Researcher: The target is the MULE transposase domain-containing protein from Schizaphis graminum.

Target sequence: MTKIKDYNSRNMLKSLTDIENPNENVKQAVTFYLLHSMFVPTSKKVTIDDRGKKNIVKFSIKDSQNTFMVFCSTVTMVEEYITNRSQLKLPIQPFIIIVGTLLEPREIIVYFDSIKFKVFTVIRAIDLCFKIFQLFNLEYPIQSGAVWHFIQKYLYSIKTKFDKSYPNLNQIIYDLENSV

Starting minibinder: MSFKELIKKAADSGEGDEIISQTIKLKDPELIRKAEERLEENPELFSRQPSPEALFALAAFVLGER

The two are predicted to dock like this:
Amino acid sequence: MTKIKDYNSRNMLKSLTDIENPNENVKQAVTFYLLHSMFVPTSKKVTIDDRGKKNIVKFSIKDSQNTFMVFCSTVTMVEEYITNRSQLKLPIQPFIIIVGTLLEPREIIVYFDSIKFKVFTVIRAIDLCFKIFQLFNLEYPIQSGAVWHFIQKYLYSIKTKFDKSYPNLNQIIYDLENSV
Amino acid sequence: MSFKELIKKAADSGEGDEIISQTIKLKDPELIRKAEERLEENPELFSRQPSPEALFALAAFVLGER
């Protein structure tokens, strides 16, 4: 591993090594969840609080992860999460819901526009999300755009003239392709 | 190739059949029109699969296994 330094992600890596023979779903989930820690947050927004004060808020690694893969402890809590999320007036974008934990996923759901797709592997969830983005020409979430553009370029070998540029994306792909 | 044929080609597994089934429920003409434009520009997009070798390399890179 070359560049994961944040405390929470390193603790997750340690927890993974403590699991004897982790299955492929767990490895995939950890891989794509921690991938977000390899991309410097590039987006800021200016917010105005109740007192009129301007605040500059930089998106975090956690914000990026929350647009990509979220966790509910039970199937019942999935409905609560979806209801709460729908009140936020967010763009219509696909995302992954894991029932369970990152290290013990029990069910994997892709949620898009009131439709739940049950899948059996994390890579199928990511593939389905990616294909929904492409099919409906949706923008990637601003918080996780670097990760989705990396997935597009590295896993699918797709480039378009409209792709955003991200500061370290090409370097990470280069490092990955030239690792021994 | 028609929109439905391109979606079916991309969905040659049971999960792909679910994508086709659910996209039929989307009756927003603007979404369908944008999807047709996208498929016309990139007809092989949905038949493309992530490389198993790329996935293995990515996991090794992120997890520090090399």

Modeller: All structures and binding effects here are computed estimates, untested by experiment.

Researcher: Judge the binder variant with F3L in helix 1 and E18R in strand 1: does predicted binding drop?

Modeller: No, it climbs, and both edits are kept. Phe3 has no steady contact, whereas Leu3 packs against the target's hydrophobic Ile115 and Phe136. Glu18 only grazes target Phe117; Arg18 lies against target Lys118. The added packing may outweigh the loss of binder Glu15's salt bridge to target Arg124.

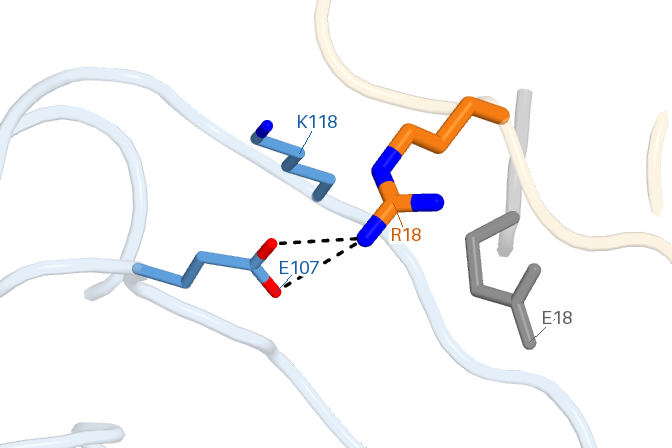
E18R near target Glu107 and Lys118, with the old side chain gray, the new orange and the target blue. Each close-up shows one of several predicted models, with close polar atoms joined by dashes; only those that persist from model to model count as bonds in the text.

Researcher: Tag the variant with I7L in helix 1 and Q49Y in a loop: is it predicted better, worse or tied?

Modeller: Tied, so neither is kept. Leu7 retains Ile7's contacts with target Phe117 and Ile132 but loses Phe112 and Phe136. Tyr49 trades a hydrogen bond to target Arg124 for packing against Ile123, Arg124 and Asp127. Gains and losses may cancel.

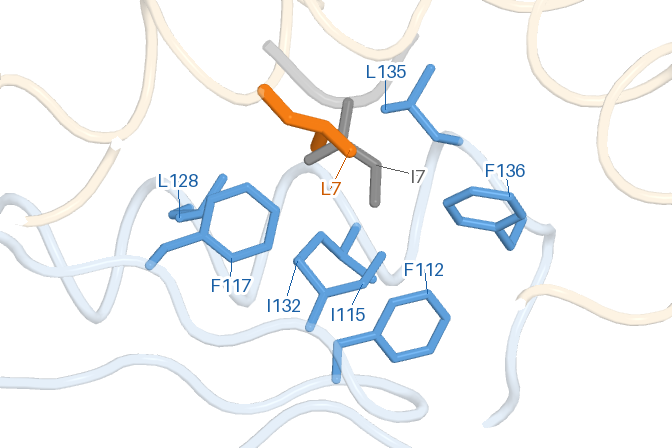
I7L among target Phe112, Phe117, Ile132 and Phe136.

Researcher: Say whether I7Y with R18D raises predicted binding.

Modeller: It doesn't; it lowers it. Tyr7 loses Ile7's hydrophobic contacts, perhaps because its larger, polar-tipped ring fits poorly. Asp18 leaves target Lys118, despite their opposite charges.

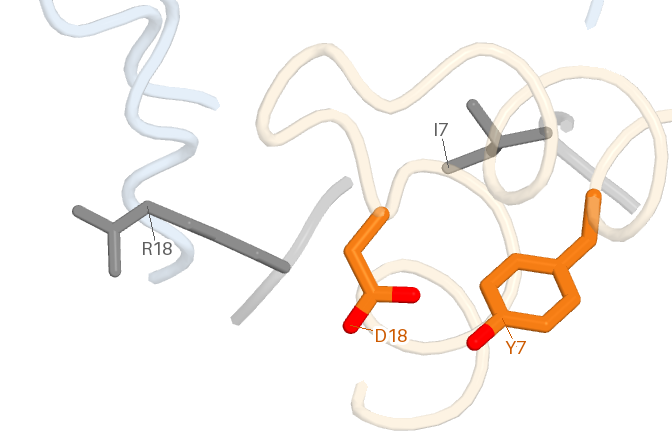
I7Y and R18D, with no target residue close enough to draw.

Researcher: Can you tell me whether A10E in helix 1, with R66K at the tail, damages the interface?

Modeller: Yes, predicted binding suffers badly. Ala10 rests on target Leu135. In a shifted pose, Glu10 forms a salt bridge with target Arg124 but approaches the like-charged Asp127. Neither residue at 66 makes steady contact, so I suspect the new charge at 10.

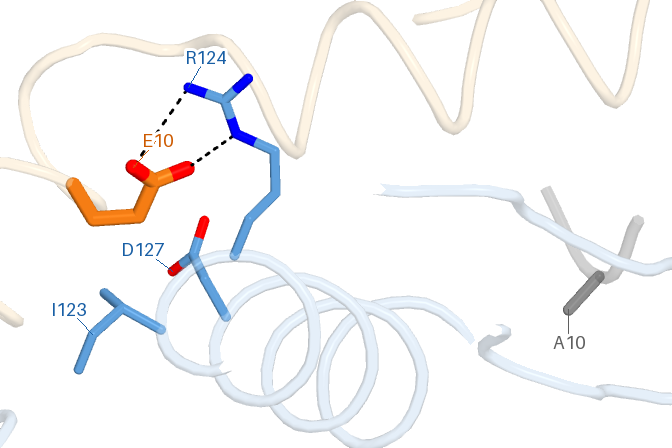
A10E near target Ile123, Arg124 and Asp127.

Researcher: Determine whether predicted binding rises after the loop edits K25H and P50N.

Modeller: No, it falls sharply, and the variant can't be placed reliably. Lys25 has no steady contact to lose, while Pro50 packs against target Ile123 and Tyr156. Losing proline's rigid, nonpolar ring is a plausible cause.

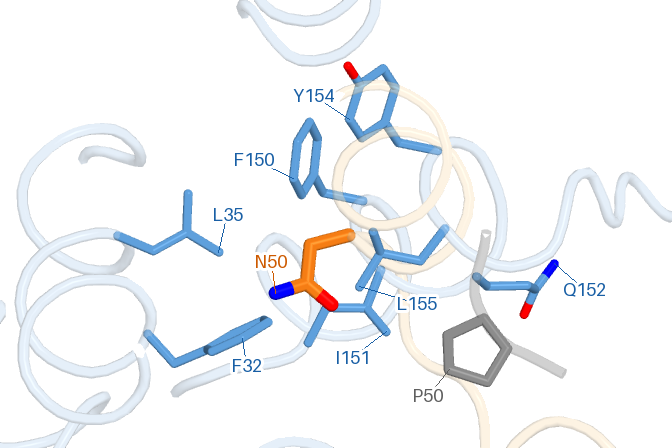
P50N, overlaid on the earlier pose, near target Phe150, Tyr154 and Leu155.

Researcher: Judge R33K in helix 2 with R48D in a loop: does modelled binding drop?

Modeller: Yes, it drops. Position 33 makes no steady contact either way. Arg48 hydrogen-bonds to the backbone of target Tyr156 and Ser157 and packs against Tyr156 and Ile158. Asp48, probably too short, keeps only its backbone bond to target Lys131.

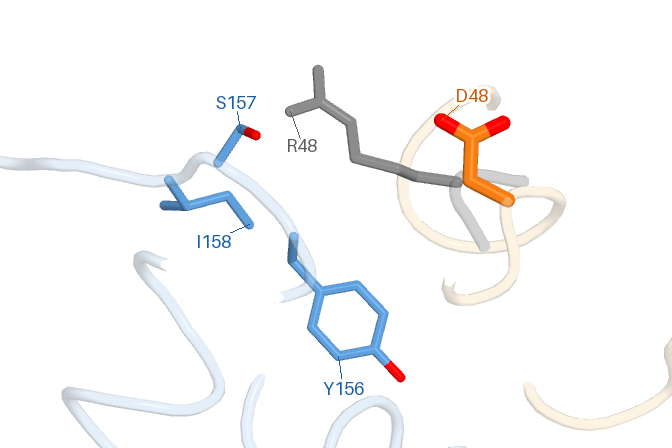
R48D beside target Tyr156, Ser157 and Ile158.

Researcher: Tag K4A in helix 1 with A59I in helix 4: better, worse or tied?

Modeller: Predicted better, and both carry forward. Lys4 merely brushes target Phe117, while Ala4 nestles against Ile115 and Phe117, suggesting that a small side chain lets the helix settle. Ile59 turns alanine's glancing contact with target Thr31 into packing. Either edit could be responsible.

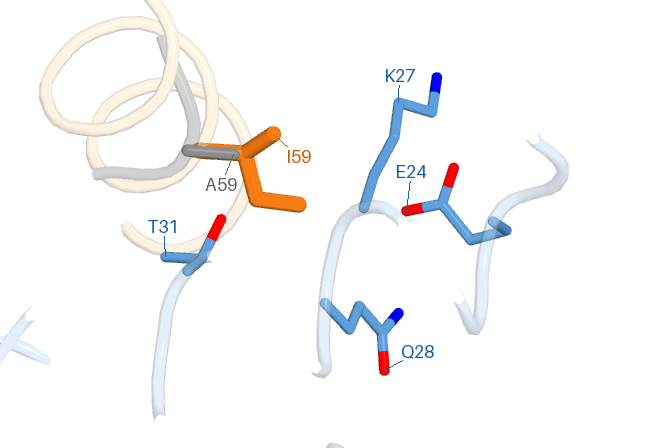
A59I near target Lys27, Gln28 and Thr31.

Researcher: Say whether the loop edit L26K, with I59T, raises predicted binding.

Modeller: It does, and this becomes the best design so far. Lys26 gives up leucine's contact with target Asp113, and Thr59 only skims target Lys27 and Thr31. Polar residues may suit these polar surroundings, but the contacts don't explain the gain.

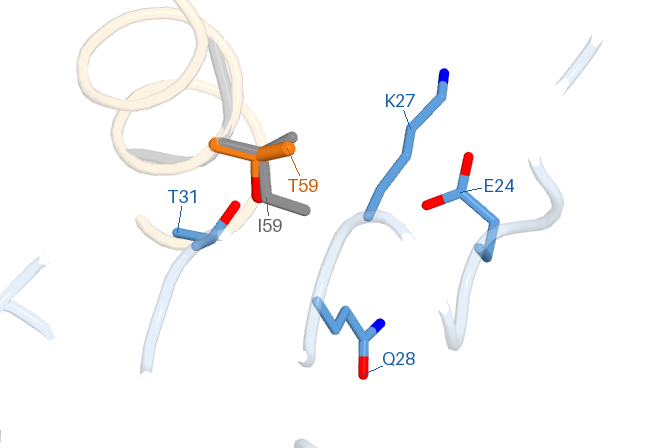
I59T near target Lys27, Gln28 and Thr31.

Researcher: Can you tell me whether the loop edits K27L and Q49K damage the interface?

Modeller: Yes, binding is expected to suffer. Binder Lys27 forms a salt bridge with target Asp113. Leu27 packs against that residue, Phe112, Ile115 and Phe136, which may not repay the lost charge pairing. Position 49 stays marginal.

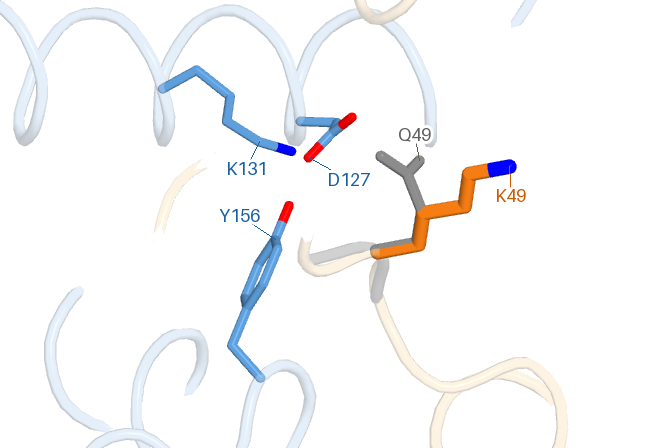
Q49K near target Asp127, Lys131 and Tyr156.

Researcher: Determine whether predicted binding rises after Q49K with A54G in helix 4.

Modeller: No, it falls steeply. Lys49 now sits near target Arg124, positive against positive. Gly54 loses most of alanine's packing against target Tyr154 and Leu155, and may loosen the helix.

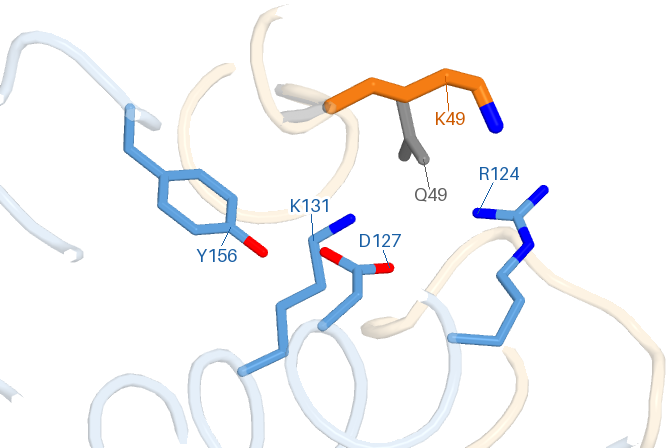
Q49K near target Arg124, Asp127 and Lys131.

Researcher: Judge A4L with E65L near the tail: does predicted binding drop?

Modeller: Yes, it drops. Leu4 loses alanine's contacts with target Ile115 and Phe117, and binder Leu3 leaves Ile115 and Phe136, suggesting that bulk displaces helix 1. Leu65 loses glutamate's faint contact with target Lys27.

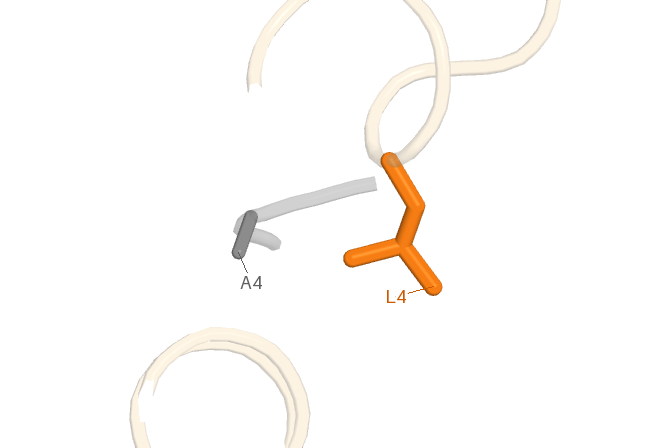
A4L, with no target residue close enough to draw.

Researcher: Tag A35L in helix 2 with A54L: better, worse or tied?

Modeller: Predicted much worse. Ala35 fits against target Leu135 and Phe136, while leucine there scarcely reaches Leu135. Leu54 keeps target Tyr154 but loses Leu155. Both sites may lack room for more bulk.

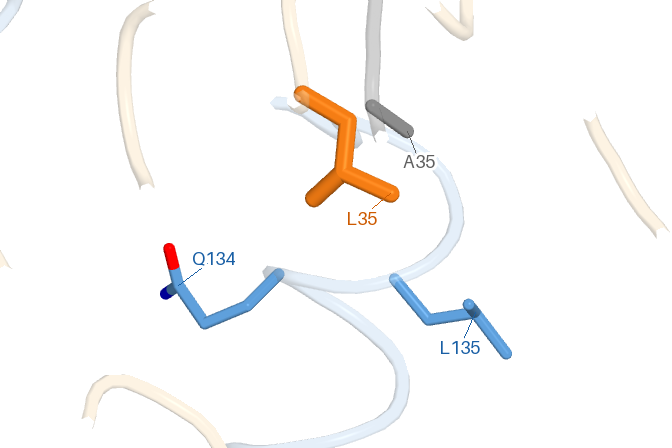
A35L near target Gln134 and Leu135.

Researcher: Say whether F46I in helix 3, with L55A in helix 4, raises predicted binding.

Modeller: It doesn't; it lowers it greatly. Phe46 packs against target Lys131, Gln134 and Leu135, with a backbone bond to Lys131; Ile46 holds none of these. Ala55 largely loses leucine's packing against target Phe32 and Ile123. Both sites probably need their larger side chains.

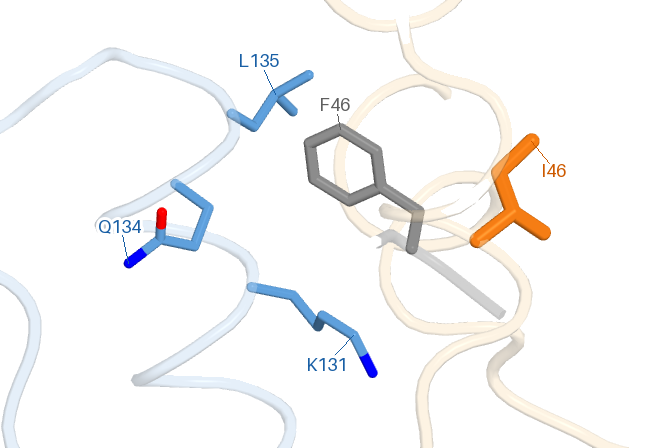
F46I near target Lys131, Gln134 and Leu135.

Researcher: Can you tell me whether A4K and K8R, both in helix 1, damage the interface?

Modeller: Yes, predicted binding suffers severely. Lys4 keeps target Ile115 but loses Phe117, and Arg8 loses lysine's slight contact with Phe117. This again suggests that position 4 favors a small residue.

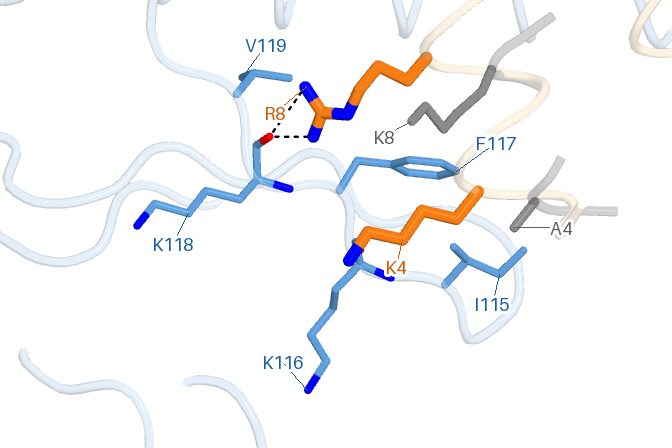
A4K and K8R near target Ile115, Phe117 and Lys118.

Researcher: Determine whether predicted binding rises after A11Y in helix 1 with Q49Y.

Modeller: No, it plunges, leaving no trustworthy pose. Ala11 packs against target Leu128 and Lys131, and its backbone bonds to Arg124. Gln49 makes only light contacts, and Tyr49 appears in the earlier tie, so crowding by Tyr11 seems likelier.

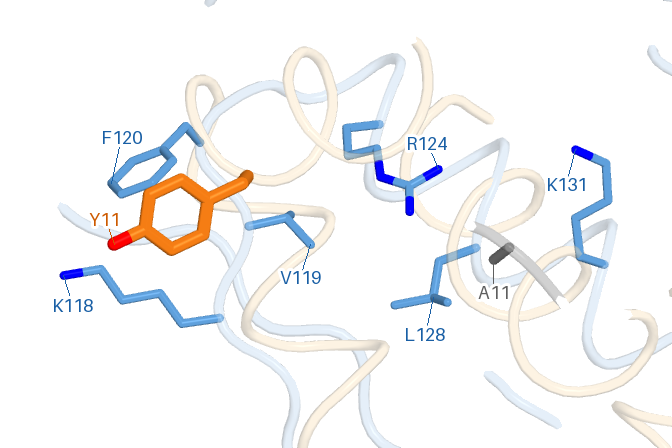
A11Y, overlaid on the earlier pose, near target Arg124, Leu128 and Lys131.

Researcher: Judge I7M with A54R: does modelled binding drop?

Modeller: Yes, it drops. Met7 stays in the hydrophobic patch, exchanging target Phe136 for Ile115. Arg54 gains a salt bridge to target Glu177 and a hydrogen bond to Tyr154's backbone, but loses Leu155. Snug packing may matter more than these polar additions.

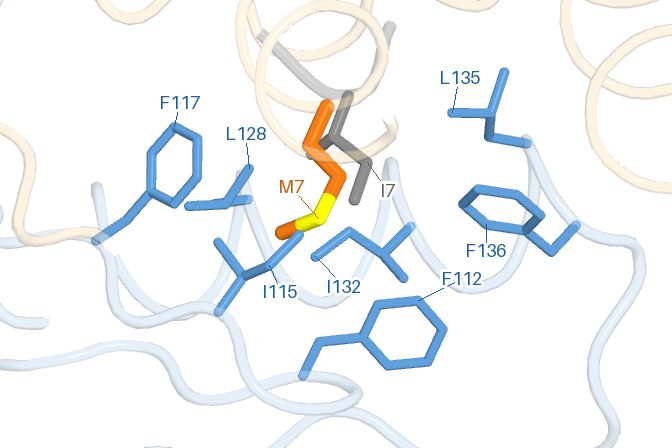
I7M among target Phe112, Ile115, Phe117 and Ile132.

Researcher: Tag the loop edit S13E with A35N: better, worse or tied?

Modeller: Predicted far worse. Glu13 loses serine's light contact with target Arg124. Asn35 keeps target Phe136 but replaces packing against Leu135 with a hydrogen bond to its backbone. The pose shifts, pulling binder Leu3 and Ala4 off target Ile115, perhaps because asparagine is too bulky.

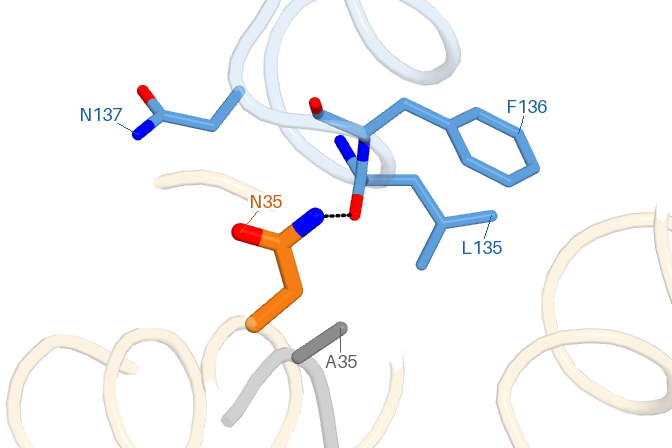
A35N near target Leu135, Phe136 and Asn137.

Researcher: Say whether L39P in helix 2, with F61W in helix 4, raises predicted binding.

Modeller: It doesn't; it lowers it markedly. Leu39 grazes target Leu135, whereas Pro39 meets Phe162 and may distort its helix. Trp61 keeps target Met38 and Leu176, gains Ile172, and loses Asp175 and Ser179. Helix 1 also loses contacts, so the cause is uncertain.

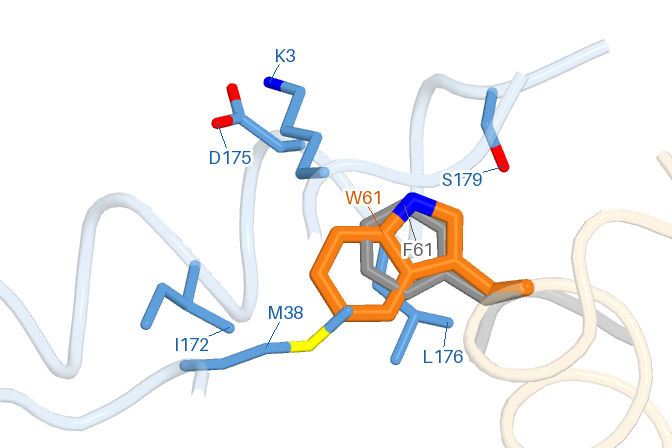
F61W among target Met38, Ile172, Asp175 and Leu176.

Researcher: Which design comes out best overall?

Modeller: The one carrying F3L, K4A, E18R, L26K and A59T. It has a confidently modelled interface and is predicted to bind far better than the start.

Final sequence: MSLAELIKKAADSGEGDRIISQTIKKKDPELIRKAEERLEENPELFSRQPSPEALFALTAFVLGER

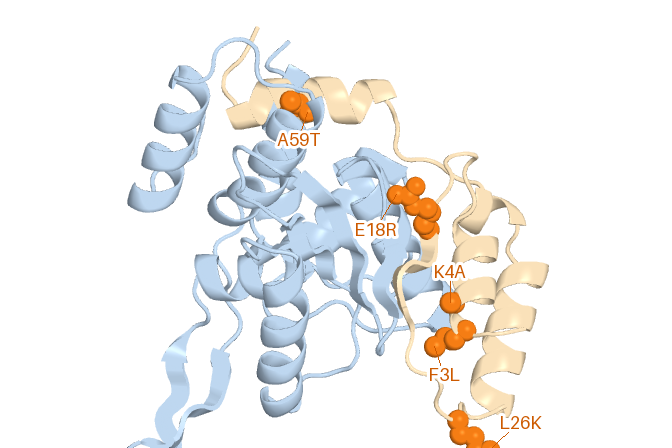
The final complex, target pale blue and binder pale orange, with changed side chains as orange spheres.

Researcher: What does this target want from a binder?

Modeller: The predictions favor closely fitted hydrophobic side chains, though paired edits make individual contributions uncertain. Binder Leu3, Ile7 and Phe46 cover the target patch around Phe117, Leu135 and Phe136. On helix 4, Leu55, Leu58 and Phe61 cover target Phe32, Phe150 and Met38, beside the rigid Pro50. Small alanines suit the close approaches at binder positions 4, 10, 11, 35 and 54.

Favored polar contacts include binder Arg48 reaching the target backbone, Lys25 and Lys27 pairing with target Asp113, and Asp17 with target Arg124. Backbone bonds also join binder strand 1 to target Lys116 and Lys118.

The predictions argue against enlarging those alanines, shrinking the hydrophobic anchors, putting glycine or proline into the helices, or placing lysine at 49 near target Arg124.